Biochemist: The target is small ribosomal subunit protein bS16 from an Elusimicrobiota bacterium: MAVIIRLQRVGKKNRPMFRIVAIEKSAAAKGKPIEILGIYDPIKKIGQLNFEKYESWIKNGAMVSDTMKSLYKRLLKNKNVEKEIISAISPSSLSNTNPSHTNNKEEVK

The starting nanobody, numbered sequentially, is: QVQLQESGGGLEQAGDSLRLSCAASGLTSSTYAAGWFRQAPGKEREFVAYINLEIGVAYYTNSVKGRFTISRDNAKNTVYLQMNSLKPEDTAVYYCARTNYMGIALKEEDYDYWGQGTQVTVSS

Predicted complex (target, then binder):
């Protein structure tokens, strides 16, 4: 049984979202995934991946689509959730030249 | 209509553990994430934990990292908050919430459905 990890489009017509799925290679495009591994928001250009499960599928011989290979490299680079959390809580550009200011201790809240 | 009911709150001593539960009814296939928030007396409600219900990835506010664990049981439509090494500053009303938003939801405004809250009190 051959398994591929690829993107599967979901969401509404005006709000596309993608699931990252492990699915039988022979399954139809809308086929039921074996496992959902992540999500990707193409509008906000942020995503979530369960890296442990993804790497487990790779160890077990799963193939990976070209689109997912590119996305994985980006998600791995941005694996640090603190970066995304800071962006979500404080959307303005962060000018962080001297981090000794009181406002750089956001975890105190 | 989705309804959320928290349970498991109570009075604990510092260092103890407590597990909160949040059962969802009124079934919706469009809730993608769940979270826990808390409100101490005289303070604004603050984010505690988030979990993506499809993939199981979780995020935590810094003050609870390593002590609290959010989890889900999708078959029971239930989300849990395991709270270990409790501190007096964890004293608050804890609210569970769910959202139709597929992305990372860390703010109150990201959540569509809320429970009534359950009191957690931690004495020194």
């Amino acid at each position: 049984m051959a398994v591929i990890i690829r993107l599967q489009r979901v969401g509404k017509k005006n709000r596309p979202m993608f699931r990252i799925v492990a699915i039988e290679k022979s399954a139809a495009a809308k086929g039921k995934p074996i496992e959902i591994l992540g999500i990707y928001d193409p509008i906000k250009k942020i995503g979530q991946l369960n890296f442990e499960k993804y790497e487990s599928w790779i160890k077990n011989g799963a193939m990976v689509s070209d689109t997912m290979k590119s996305l994985y490299k980006r998600l791995l680079k941005n694996k640090n959730v603190e970066k995304e959390i800071i962006s979500a809580i404080s959307p303005s550009s962060l000018s962080n030249t001297n981090p000794s200011h009181t406002n750089n201790k956001e975890e105190v809240k | 209509q989705v309804q959320l009911q928290e349970s498991g709150g109570g009075l604990e001593q510092a260092g103890d553990s407590l597990r909160l539960s949040c059962a969802a009814s009124g079934l919706t296939s469009s809730t993608y994430a769940a979270g826990w928030f808390r409100q101490a007396p005289g303070k604004e409600r603050e984010f505690v934990a988030y979990i993506n219900l499809e993939i199981g990835v979780a995020y935590y506010t810094n003050s609870v990292k390593g002590r609290f664990t959010i989890s889900r049981d999708n078959a029971k439509n239930t989300v849990y908050l395991q709270m270990n090494s409790l501190k007096p500053e964890d004293t608050a009303v804890y609210y569970c919430a769910r959202t139709n938003y597929m992305g990372i939801a860390l703010k109150e405004e990201d959540y569509d459905y809320w429970g009534q809250g359950t009191q957690v009190t931690v004495s020194s």

Structural biologist: Every structure and binding effect here is computed, not measured.

Biochemist: The binder's E108, in CDR3, has no steady target contact. Can I order E108A without worrying about losing binding?

Structural biologist: Yes, predicted binding holds about steady. The pose shifts, but alanine makes no lasting contact either. The starting design remains the parent.

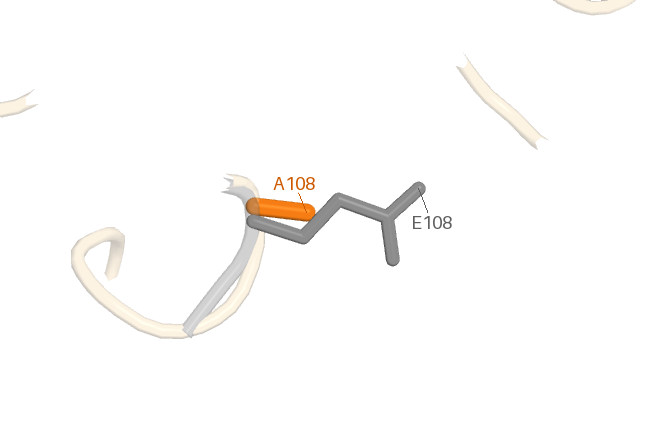
E108A, with the old binder overlaid on the new pose and no target residue nearby; close-ups show old side chains gray, new ones orange and target residues blue. Throughout, dashed lines are the polar contacts of just the one model drawn; only those that persist from model to model count as bonds in the text.

Biochemist: In CDR2, N52 and Y59 both hydrogen-bond to the target's Q48, and Y59 also rests against it. Does the binder do better with N52Q+Y59R?

Structural biologist: Yes, it is predicted to bind better, and this becomes the parent. In a shifted pose, Q52 lies against the target's I39 and Q48, while R59 reaches a target helix, forming a salt bridge with E82 and touching I86. The binder's framework also gains contacts with target I89 and S90. The charge pairing plausibly helps, but neither edit is isolated.

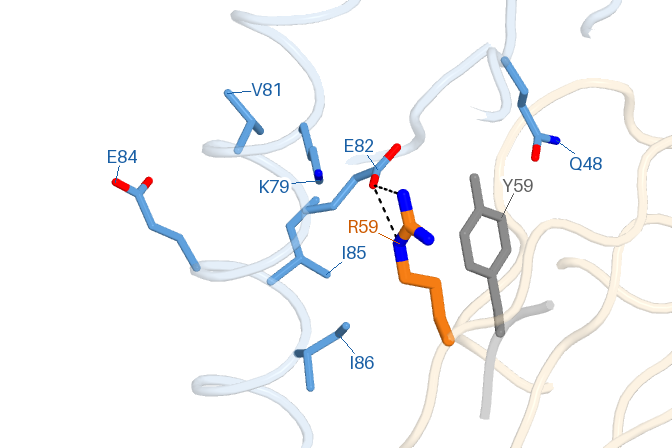
Y59R, with target residues including Q48, E82 and I86.

Biochemist: I55 in CDR2 nestles against the target's I36, L37, G38 and Q48, and its backbone hydrogen-bonds to target N50. Good or bad for binding: I55N?

Structural biologist: Very bad, by prediction. No reliable pose emerges. Asparagine's polar amide is probably a poor replacement for isoleucine on this largely hydrophobic stretch of strand.

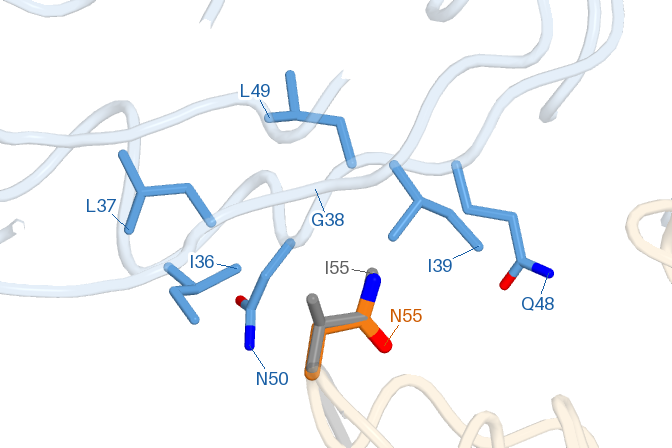
I55N overlaid on the parent's pose, with the target's I36, L37, G38, Q48 and N50.

Biochemist: G103 in CDR3 only grazes the target's I46 and Q48. Does G103L bring stronger binding than the parent's?

Structural biologist: Yes, stronger binding is predicted, and we keep it. The pose adjusts, and leucine contacts the target's M17, I39, D41, I46, G47 and Q48. It likely fills space that glycine leaves empty, burying hydrophobic surface on the strands.

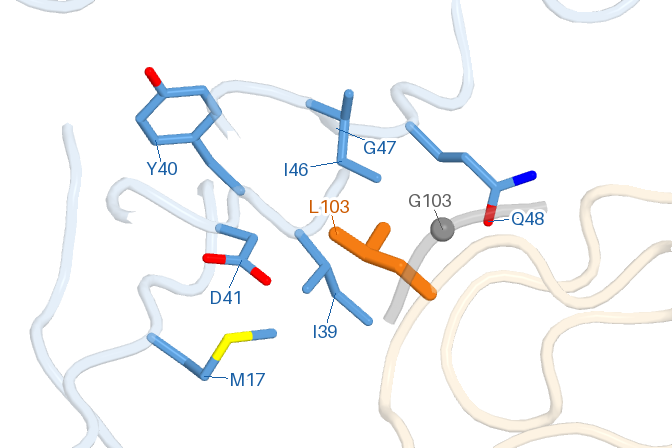
G103L, with the target's M17, I39, D41, I46, G47 and Q48.

Biochemist: With leucine now against that patch, would an L103F variant lose grip?

Structural biologist: Yes, its modelled grip loosens. Phenylalanine keeps the same neighbors except the target's Q48. A rigid, flat ring may fit less well than a branched side chain, so leucine stays.

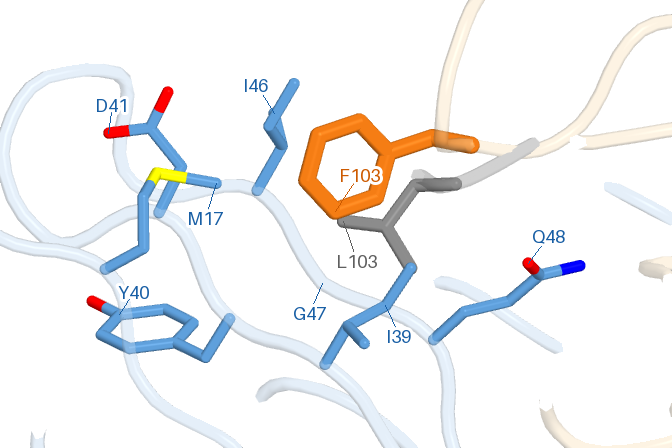
L103F, with the target's M17, I39, D41, I46, G47 and Q48.

Biochemist: V57 in CDR2 leans on N50 in a target loop. Sort V57K: stronger binder, weaker binder or no change?

Structural biologist: A much weaker binder, the prediction says, with no dependable pose. A long, charged side chain may be hard to accommodate where compact valine sits.

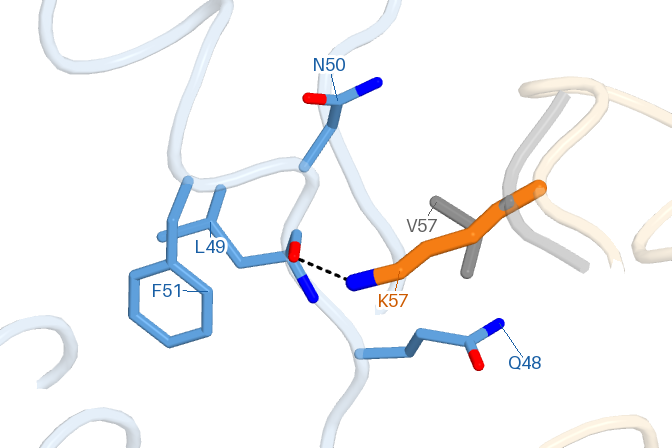
V57K, with the target's Q48, L49, N50 and F51.

Biochemist: The binder's Y50, in CDR2, hydrogen-bonds to and rests on the target's Q48, while Q52 touches target I39. Can I safely order Y50N+Q52L?

Structural biologist: No, predicted binding drops sharply. The pose moves, the binder's N50 has no steady contact, and L52 sits against Q48 instead of I39. CDR3 also lets go of the target's M17. Losing the tyrosine may matter, but this pair cannot apportion blame.

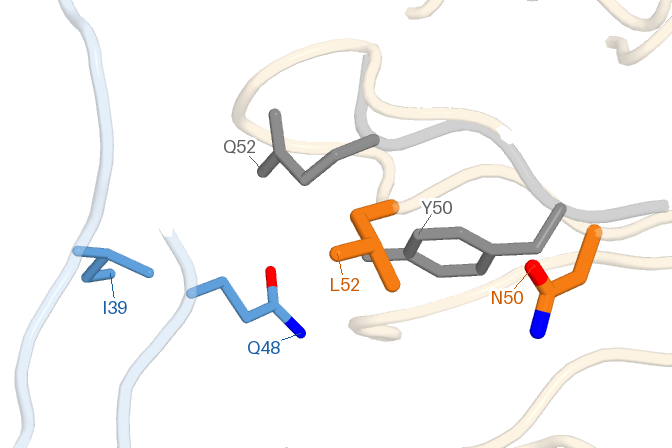
Y50N+Q52L, with the target's I39 and Q48.

Biochemist: The parent still has Y50 on the target's Q48 and L103 on the patch around target I39 and I46. Is binding better with Y50D+L103Y?

Structural biologist: No, it is predicted to be far worse. D50 finds no steady partner, and Y103 only brushes the target's R15, M17 and N104. In the altered pose, the binder's R59 loses its salt bridge too. Two anchors seem to be disrupted at once.

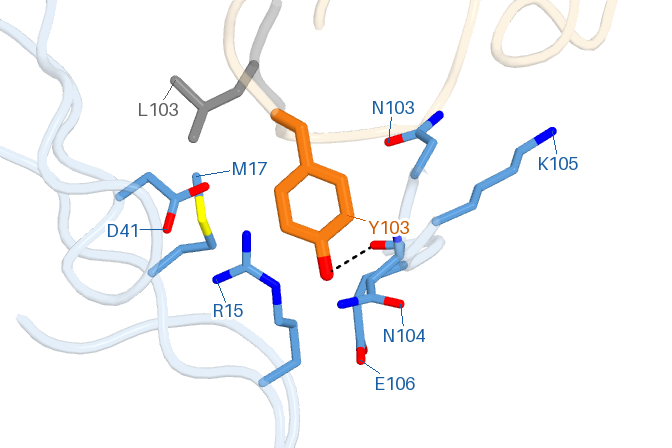
L103Y, with the old binder overlaid on the new pose and target residues including R15, M17 and N104.

Biochemist: Q52 touches the target's I39, and R59 pairs with target E82 and lies against I86. Good or bad: Q52V+R59W?

Structural biologist: Very bad in the prediction, which yields no trustworthy pose. Tryptophan cannot form the salt bridge, and valine has less reach than glutamine. Either could be responsible.

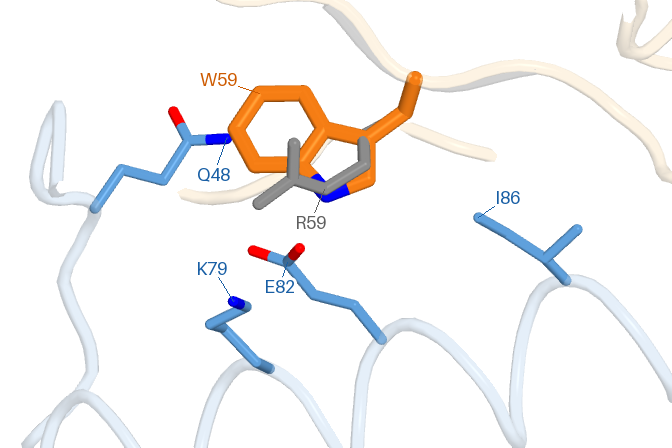
R59W overlaid on the parent's pose, with the target's Q48, K79, E82 and I86.

Biochemist: Back to I55, with its contacts to target I36 through G38, Q48 and N50. Does I55L strengthen binding?

Structural biologist: No, predicted binding weakens, though less than with asparagine. In a shifted pose, leucine contacts the target's I36 through I39 but loses Q48 and the backbone bond to N50. Isoleucine's shape seems to matter as well as its hydrophobicity.

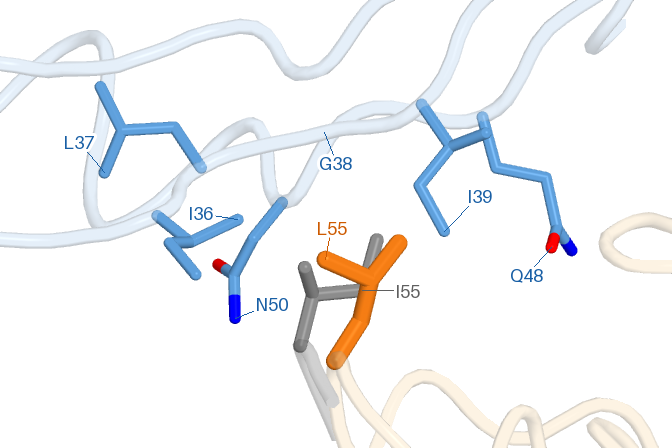
I55L, with the target's I36 through I39, Q48 and N50.

Biochemist: The binder's E108 still has no steady contact. Would E108A on the current parent lose grip?

Structural biologist: No, its predicted grip tightens, and this becomes the parent. Alanine has no steady contact either, so the contacts don't explain the gain. Since the same edit is neutral on the starting design, its effect may depend on the surrounding sequence.

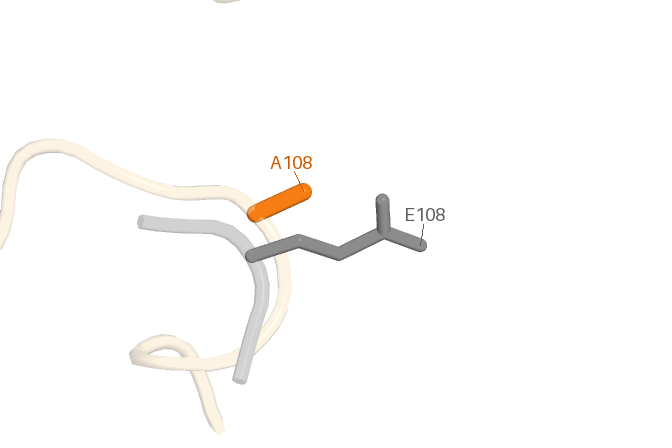
E108A, with no target residue close enough to draw.

Biochemist: A34 in CDR1 has no steady target contact, and I104 in CDR3 touches the target's Q48 and E82. Sort A34S+I104L: stronger, weaker or unchanged?

Structural biologist: Stronger, as modelled, so both edits carry forward. S34 stays off the interface, and L104 keeps only E82. The binder's N62 gains packing against target S90, while Y101 and L103 lose target D41. These changes offer no clear explanation, and neither edit can claim the credit alone.

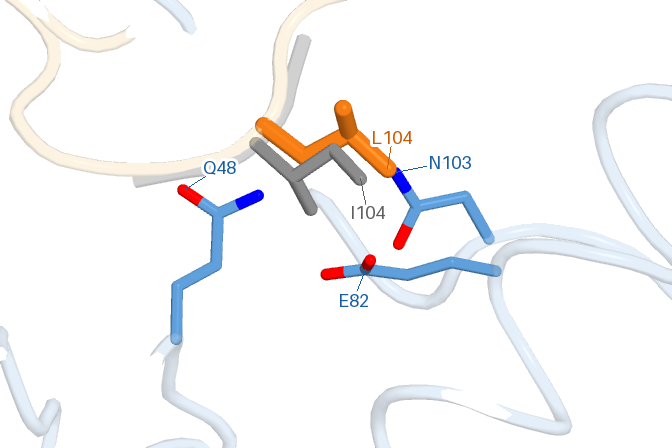
I104L, with the target's Q48, E82 and N103.

Biochemist: Y50 still holds the target's Q48. Can I order Y50N by itself without losing binding?

Structural biologist: No, expect a large drop. Asparagine makes no steady contact, the pose shifts, and the binder's R59 slips off target I86. Although asparagine can hydrogen-bond, it probably lacks the reach and packing surface of tyrosine.

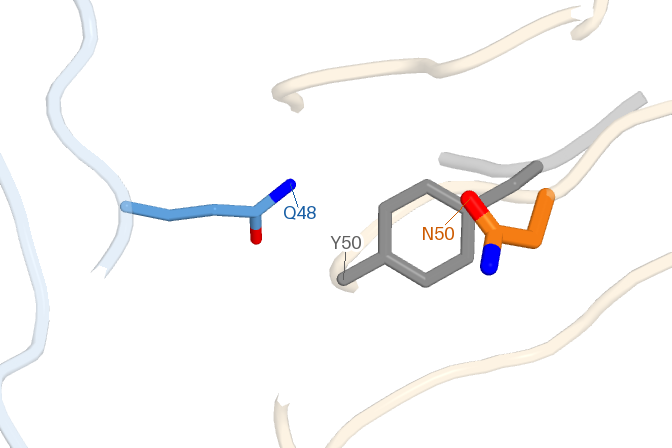
Y50N, with the target's Q48.

Biochemist: Besides Y50 on target Q48, CDR2 has E54 in a salt bridge with R19 on a target strand. Is binding better with Y50P+E54Q?

Structural biologist: No, the prediction is far worse. Proline has no steady contact, and neutral Q54 merely skims the target's I36 and I39. The pose shifts, and framework contacts with target I89 and S90 are lost. Both edits remove a polar interaction, so both may contribute.

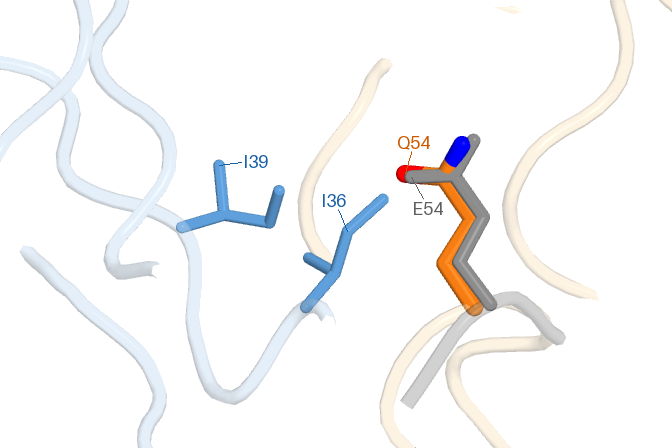
E54Q, with the old binder overlaid on the new pose and the target's I36 and I39.

Biochemist: The parent keeps E54 paired with the target's R19. Good or bad: E54L?

Structural biologist: Bad for predicted binding. Leucine settles against the target's I36 and I39, but the salt bridge disappears and the binder's L103 loses target Q48. The new hydrophobic contact apparently doesn't repay those losses.

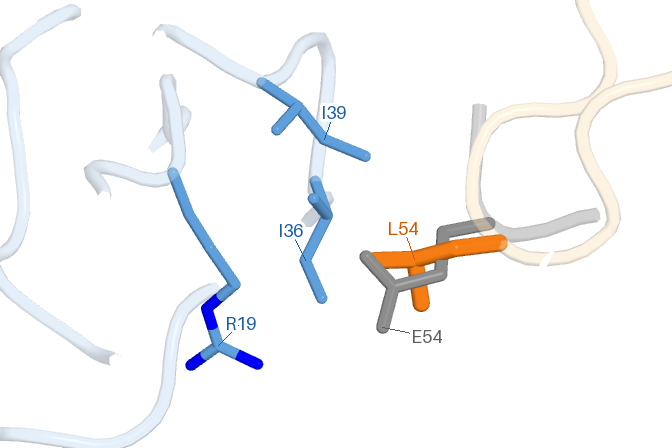
E54L, with the target's R19, I36 and I39.

Biochemist: Take Y50 again, hydrogen-bonded and packed against the target's Q48. Does Y50K bind more strongly than the parent?

Structural biologist: No, computed binding weakens greatly. Lysine forms a salt bridge with the target's E82 but abandons Q48. As the pose shifts, the binder's L103 also loses Q48, and I55 loses its backbone bond to target N50. Tyrosine probably helps hold the whole arrangement in place.

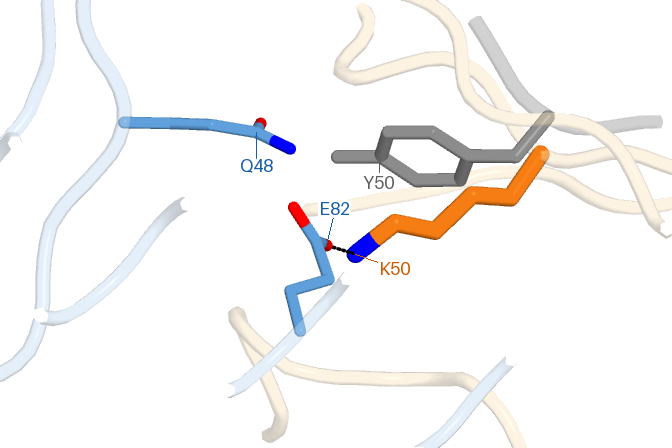
Y50K, with the target's Q48 and E82.

Biochemist: Which design comes out best?

Structural biologist: The one carrying A34S+N52Q+Y59R+G103L+I104L+E108A, predicted to bind far better than the start, with a confidently modelled interface: QVQLQESGGGLEQAGDSLRLSCAASGLTSSTYASGWFRQAPGKEREFVAYIQLEIGVARYTNSVKGRFTISRDNAKNTVYLQMNSLKPEDTAVYYCARTNYMLLALKAEDYDYWGQGTQVTVSS

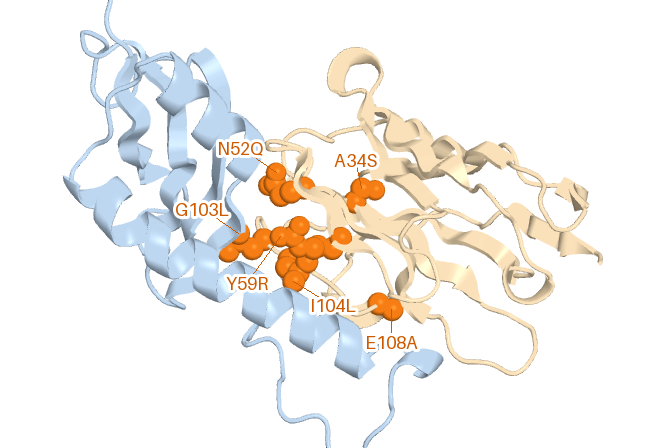
The final complex, with the target pale blue, the binder pale orange and side chains that differ from the start as orange spheres.

Biochemist: What does this target want from a binder?

Structural biologist: The predictions favor tyrosine at binder position 50, engaging the target's Q48, with branched hydrophobic side chains on the target strands: I55 against I36 through G38, and L103 against I39, I46, G47 and Q48. Compact V57 suits the target's N50. They also favor two charge pairs, binder E54 with target R19 and binder R59 with target E82, although R59's evidence comes only from paired edits. The binder's F47, T61, N62 and L106 extend the interface along the target's I85 to S90, but their individual worth is untested.

The predictions argue against replacing Y50, even to gain a salt bridge. They also disfavor asparagine or leucine at 55, lysine at 57, an aromatic ring at 103, and trading E54's charge for hydrophobic contact.